Student: Which surface does the binder cover? The target is a bacterial HypC/HybG/HupF family hydrogenase formation chaperone, and the starting design is a 93-residue minibinder.

Target sequence: MCLAIPVRIMEIQEQMARVELDGVERLVSLALTPEAQLGDYVLIHTGYAISVLDEAEAMETLQLFDELEQASREVEEEERSRQEEDTARVEDAKTGLGGPTP

Starting binder sequence: HRSRFEAYKRLLGYDISRARERGLDRLADLLERARNDPDDAEEHFEEFREAAIRILRNNGDVDDDDDLADILSILRAALLILRAYVRFIRKNQ

Computed backbone of the complex, before any changes:
């Protein structure tokens, strides 16, 4: 799972850190974040600690996810309204991605 | 520092490929631009963030929860790696 949640470094051995994610310990590489220290919060991507966060950066990460959740809720609300009366929702979704945006 | 710079660009490449596989070509193009133009990295991050939100709002025809969850997973990962890349560039300018 490519998690985007900040995790805390529990132990460092050379270029590897042990972190806890959902109660499971994992080893991640610090090759991209050699400045990381015990107790730091880091973002994990594909087995790497990709960023060392302070509290402000952790909050910014949560804000980014909140923005995506809000946008997703708008889509869900629109689909729910259509779906209550209609099941022909797929025909309108062809090549809208990457089209002109105002 | 140069090898870390190339490692970040390689990780961005992973997210670019995921976006293209899902048909998110506009977002993949923005990630490519951000990877190739580090001098304006902060503005590329904001541009990508806004485009991601706009795509979610304008593409309301995602017709099952697994597709939406998969798209959100791609967007979250891309935003994280792009922000990490931008911060790395800023610290090493």

Tutor: It covers a target helix, where L64, F65 and L68 form a hydrophobic stripe bordered by glutamates, and the neighbouring strands around H45 and I50. The binder's third and fourth helices lie against the target helix, while its first reaches the strands and the loop at L32. All structures and binding outcomes here are predicted from models of the complex, not measured.

Student: How do the binder mutations A77T and L80A affect the thermodynamic favourability of binding?

Tutor: It is predicted to go up, making this design the current lead. In the fourth helix, T77 grazes target C2, L3, A4 and H45, where alanine only grazed H45. A80 keeps leucine's packing against target A4 and F65. The binder shifts, bringing its A7 onto target L32 and its L11 onto H45 and I50. A smaller residue at 80 may allow a better seating, though neither mutation can be credited alone.

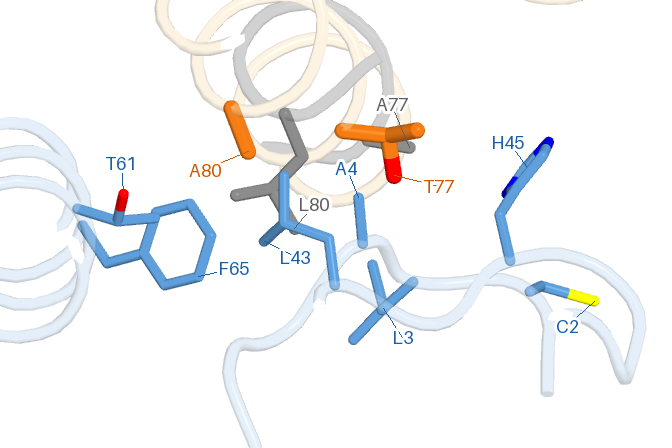
L80A and A77T near target A4, H45 and F65, with old side chains gray, new ones orange and target residues blue. Only one of the repeated predictions is pictured each time, with dashes for its possible hydrogen bonds; the text counts only contacts that most of the models share.

Student: How does a design with R4L and R87H compare with the current lead in affinity?

Tutor: It is predicted to fall far short. In the lead, R4 in the first helix forms a salt bridge with target E35, and R87 in the fourth pairs with E57 and E60. The variant has no reliable docked arrangement. Removing two positive charges that face an acidic surface is a plausible cause.

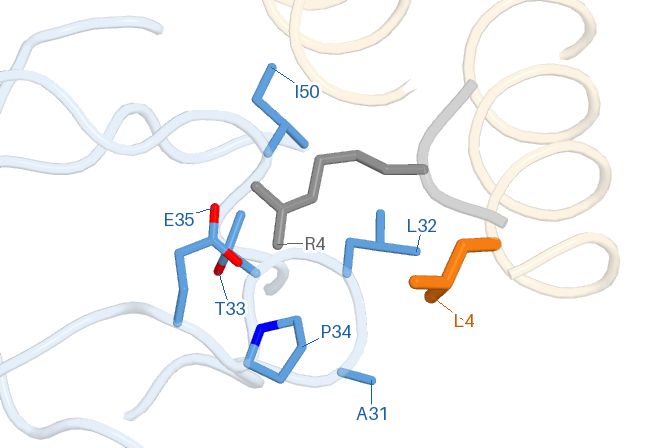
R4L beside target L32, T33, P34 and E35.

Student: True or false: relative to the current lead, R4Q with A52S would favor binding.

Tutor: True, by prediction, and both are kept. Q4 trades the salt bridge with target E35 for a hydrogen bond to the backbone of L32, so a charge here seems dispensable. S52, in the third helix, only brushes target L68, as alanine did. Binder R87 also swaps its salt bridge with target E57 for a bond to that residue's backbone.

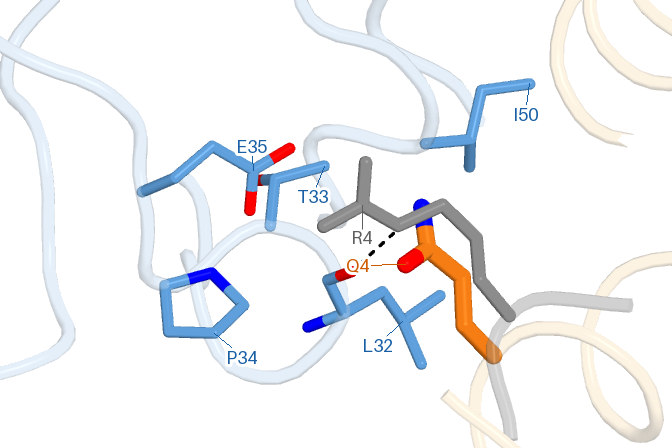
R4Q near target L32, E35 and I50.

Student: Would L56G with R76K make a stronger or a weaker candidate?

Tutor: Weaker, the models suggest, so the lead stands. L56 in the third helix rests on target L68 and A71, whereas glycine just skims S72. K76 in the fourth keeps arginine's contact with target F65, gives up L68 and pairs with E69. The binder shifts, and its R57 loses target E74. Glycine removes a hydrophobic side chain and tends to loosen helices, which could explain the decline.

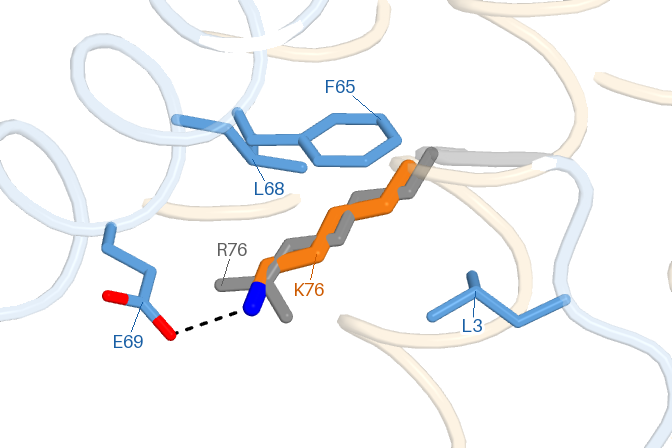
R76K among target L3, F65, L68 and E69.

Student: Is L68F with R87T a favourable change?

Tutor: No, it is predicted to be strongly unfavourable. The binder's own L68, in the fourth helix, only grazes target S72 and E76. R87 does much more, bonding to the backbone of target E57, the charge of E60 and the hydroxyl of T61. Threonine is probably too short to replace that network, though phenylalanine may also do harm. No dependable complex emerges.

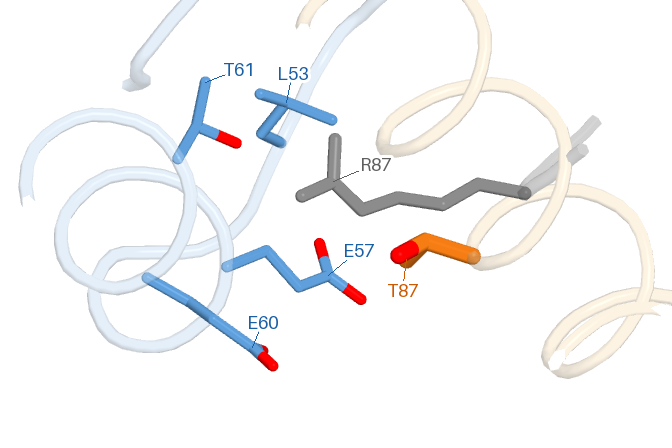
R87T near target L53, E57, E60 and T61.

Student: Choose one label for D61V with L72R: beneficial, detrimental or neutral.

Tutor: Detrimental, and severely so in the prediction. D61, in a binder loop, hardly reaches target E79, while L72 in the fourth helix lies against target L68 and S72. The variant finds no convincing placement. Arginine may suit the acidic target overall, but here it would press a charge against a leucine.

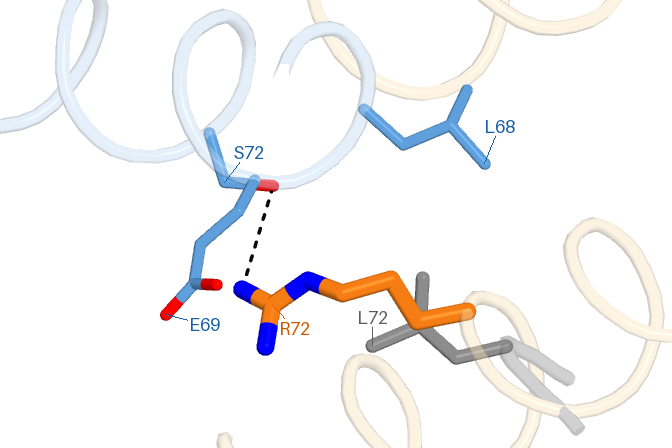
L72R beside target L68, E69 and S72.

Student: What does L11F do to the favourability of binding?

Tutor: The computed favourability rises, and this becomes the current lead. Leucine at this first-helix position packs against target I50, while phenylalanine reaches L32, H45 and I50. The broad ring appears to cover this largely nonpolar patch better. Binder L72 loses touch with target S72, but with only one mutation, the gain belongs to F11.

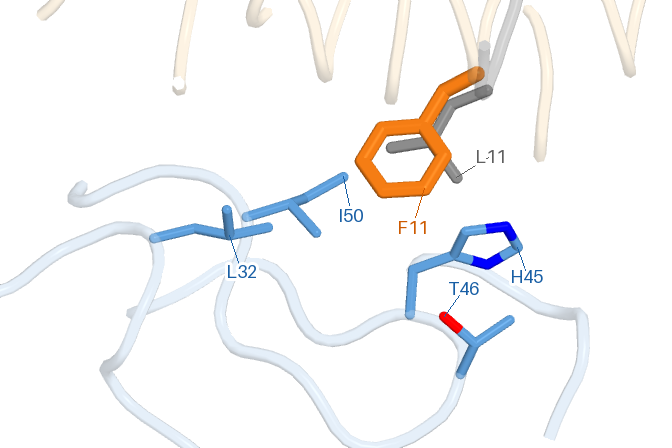
L11F facing target L32, H45, T46 and I50.

Student: How does the I81Q and A84F design measure up in affinity?

Tutor: It is expected to lag far behind the current lead. Both sites are in the fourth helix: I81 nestles against target H45 and I50, and A84 sits just within reach of L43 and S51. The modelled complex becomes unreliable. Glutamine may be too polar for the first site, or phenylalanine too large for the second.

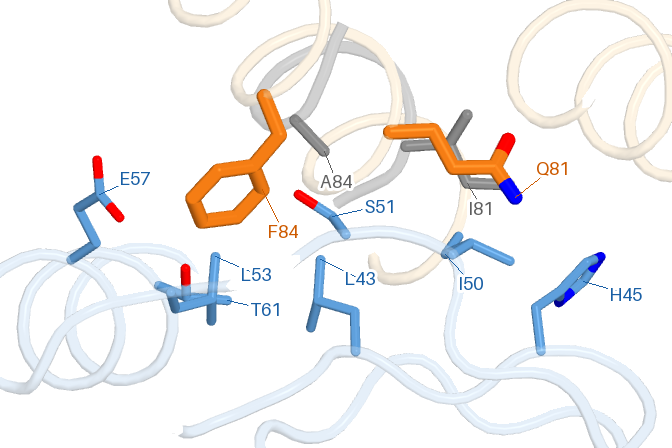
A84F and I81Q near target L43, H45, I50 and S51.

Student: True or false: L79Y with I81L would favor binding.

Tutor: False; the pair is predicted to disfavor it greatly. L81 retains isoleucine's contacts with target H45 and I50. Nearby in the fourth helix, Y79 leaves leucine's partner, target L68, for T61, L64 and F65. Meanwhile binder F45 loses target L64, and binder A80 loses F65. Tyrosine may be displacing its neighbours, so touching more residues need not mean a better fit.

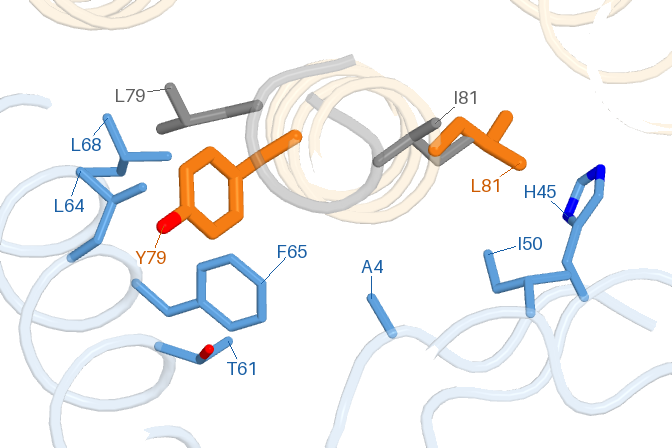
L79Y and I81L among target H45, I50, L64, F65 and L68.

Student: Is the F11K design a stronger or a weaker candidate?

Tutor: Much weaker, going by the prediction. The ring that covers target L32, H45 and I50 gives way to a flexible, charged chain, and no trustworthy binding arrangement remains. Taken with leucine and phenylalanine, this suggests the site needs hydrophobic bulk.

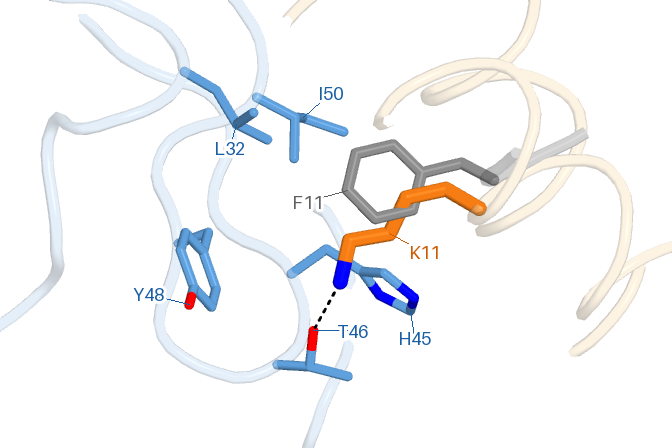
F11K near target L32, H45, Y48 and I50.

Student: Would Y8I with R76K be favourable?

Tutor: Yes, the prediction is favourable, and this is now the current lead. Y8 in the first helix packs against target I50 and hydrogen bonds to its backbone and to S51, whereas I8 merely brushes I50. K76 keeps the F65 contact and E69 salt bridge and adds packing against target L3 and E69. Binder R87 gains target L53, while F11 loses L32. The credit cannot be divided, but lysine is evidently tolerated, making L56G the likelier culprit in the earlier pairing.

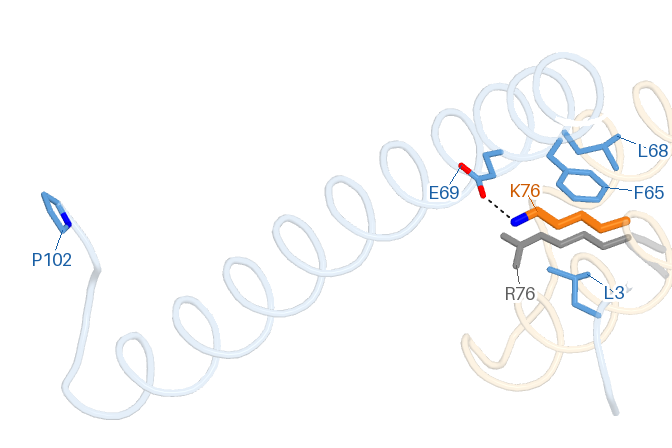
R76K with target L3, F65, L68 and E69.

Student: Which label fits H44V with N58S: beneficial, detrimental or neutral?

Tutor: Detrimental, as modelled. Neither third-helix position holds a steady contact with the target, before or after. Elsewhere, binder L79 loses target L64, and R87 loses L53 and exchanges its backbone bond to E57 for a salt bridge. Any effect looks indirect, and the contacts do not reveal its cause.

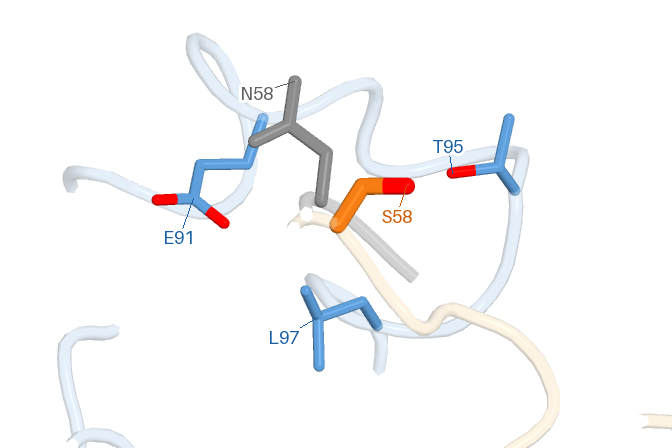
N58S with target E91, T95 and L97, the old binder laid onto the new pose.

Student: How does D15M affect the thermodynamics of binding?

Tutor: Predicted favourability drops sharply. Neither aspartate nor methionine at this first-helix position touches the target consistently. Binder T77 gains contacts with target A4, but R87 loses its bonds to E57, E60 and T61. That loss may account for the drop, although why a distant mutation brings it about is unclear.

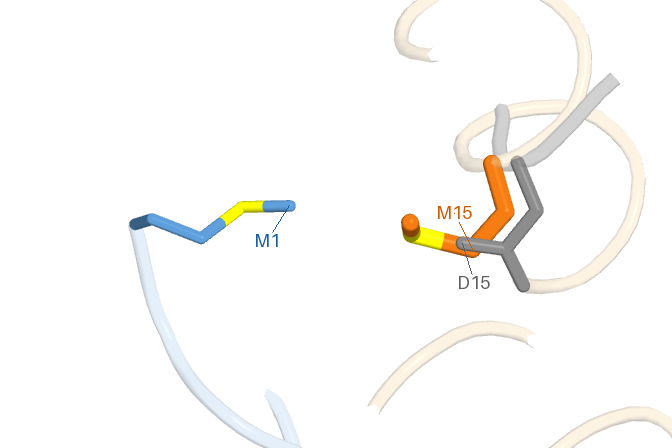
D15M with target M1.

Student: Where does a design with L27A and K91R stand against the current lead?

Tutor: Below it in predicted affinity. Position 27, in the second helix, has no lasting target contact either way. K91, near the end of the fourth, forms a salt bridge with target E57, while arginine only skims V52 and E57. Binder Q4, which in the lead bonds to the backbone of target I50, moves to T33 and E35. Keeping a charge does not guarantee its pairing, and L27A may also disturb the binder's own packing.

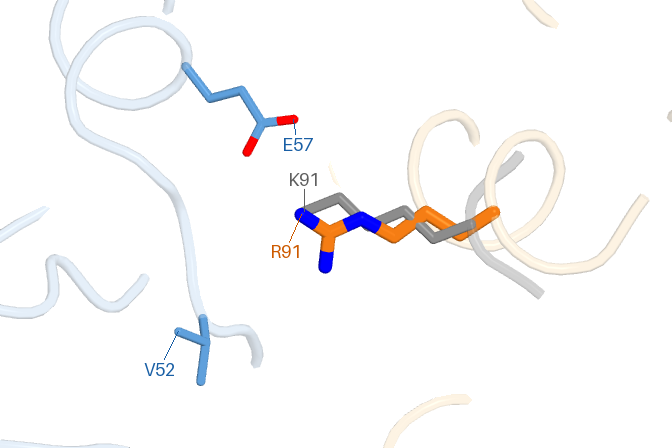
K91R beside target V52 and E57.

Student: True or false: D70A with K76H would favor binding.

Tutor: False; the models count heavily against it. D70, in the fourth helix, makes no steady target contact, but K76 lies along target L3 and F65 and pairs with E69. The variant has no credible docked position. Histidine is shorter and mostly uncharged, so it probably cannot do both jobs, though D70A may contribute.

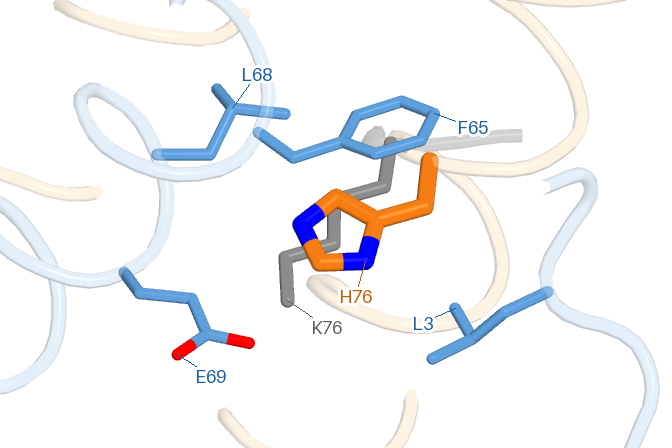
K76H near target L3, F65, L68 and E69.

Student: Does Q4H give a stronger or a weaker candidate?

Tutor: A weaker one, it seems from the models. Glutamine packs against target I50 and bonds to its backbone, whereas histidine turns to T33 and bonds to E35. Binder I81 also loses target H45. Since arginine here also faced E35, a flexible amide that reaches the target's backbone may be the better fit.

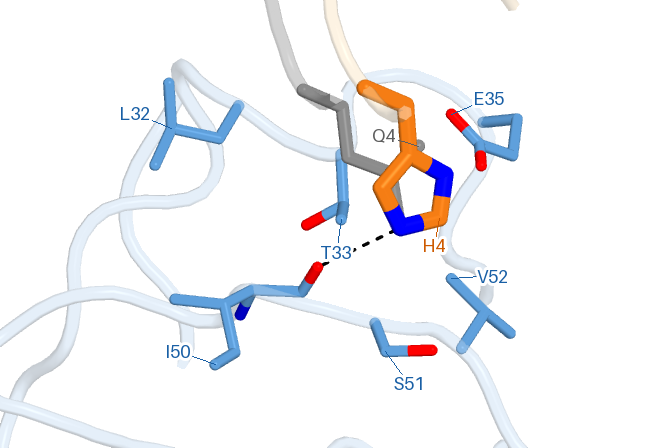
Q4H among target T33, E35, I50 and S51.

Student: Is F45W with L56H favourable for binding?

Tutor: No, it is computed to be very unfavourable. In the third helix, F45 covers target L64, and L56 covers L68 and A71. With a bulkier ring at one site and a polar ring at the other, the binder has no well-defined placement. Either could spoil the fit to the hydrophobic stripe.

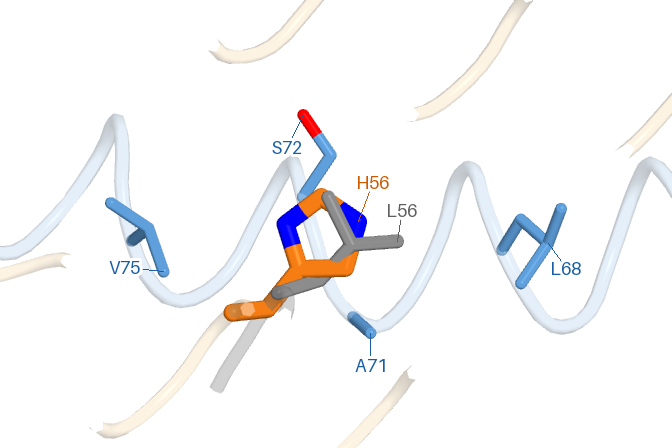
L56H near target L68, A71, S72 and V75, the variant laid onto the earlier design's pose.

Student: Which design is best overall?

Tutor: The lead that took on Y8I and R76K, which also carries R4Q, L11F, A52S, A77T and L80A. It is predicted to bind far better than the start, with a confidently modelled interface.

Final binder sequence: HRSQFEAIKRFLGYDISRARERGLDRLADLLERARNDPDDAEEHFEEFREASIRILRNNGDVDDDDDLADILSILKTALAILRAYVRFIRKNQ

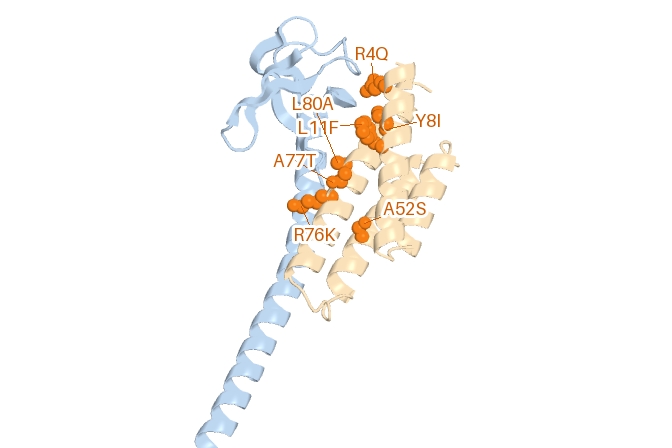
The final complex, with the target pale blue, the binder pale orange and side chains that differ from the start as orange spheres.

Student: So what does this target want from a binder?

Tutor: The predictions favor a hydrophobic centre with positive charges around it. Binder F45, L56, L72 and L79 cover the target's L64 and L68 stripe, a small A80 fits against L43 and F65, and F11 and I81 cover the H45 and I50 patch. At the rim, long basic side chains meet target glutamates: R49 with E67, R57 with E74, K76 with E69, R83 and R87 with E60, and K91 with E57. Glutamine at binder position 4 reaches the target's backbone.

The evidence from single mutations is clearest for an aromatic ring at 11, glutamine over histidine at 4, and aspartate over methionine at 15. Paired mutations argue more tentatively against charged or polar groups in the hydrophobic centre, larger rings at 45, 79 or 84, glycine at 56, and shorter, uncharged replacements for K76 or R87. Even positions with no steady target contact need care, since changing them can weaken predicted binding.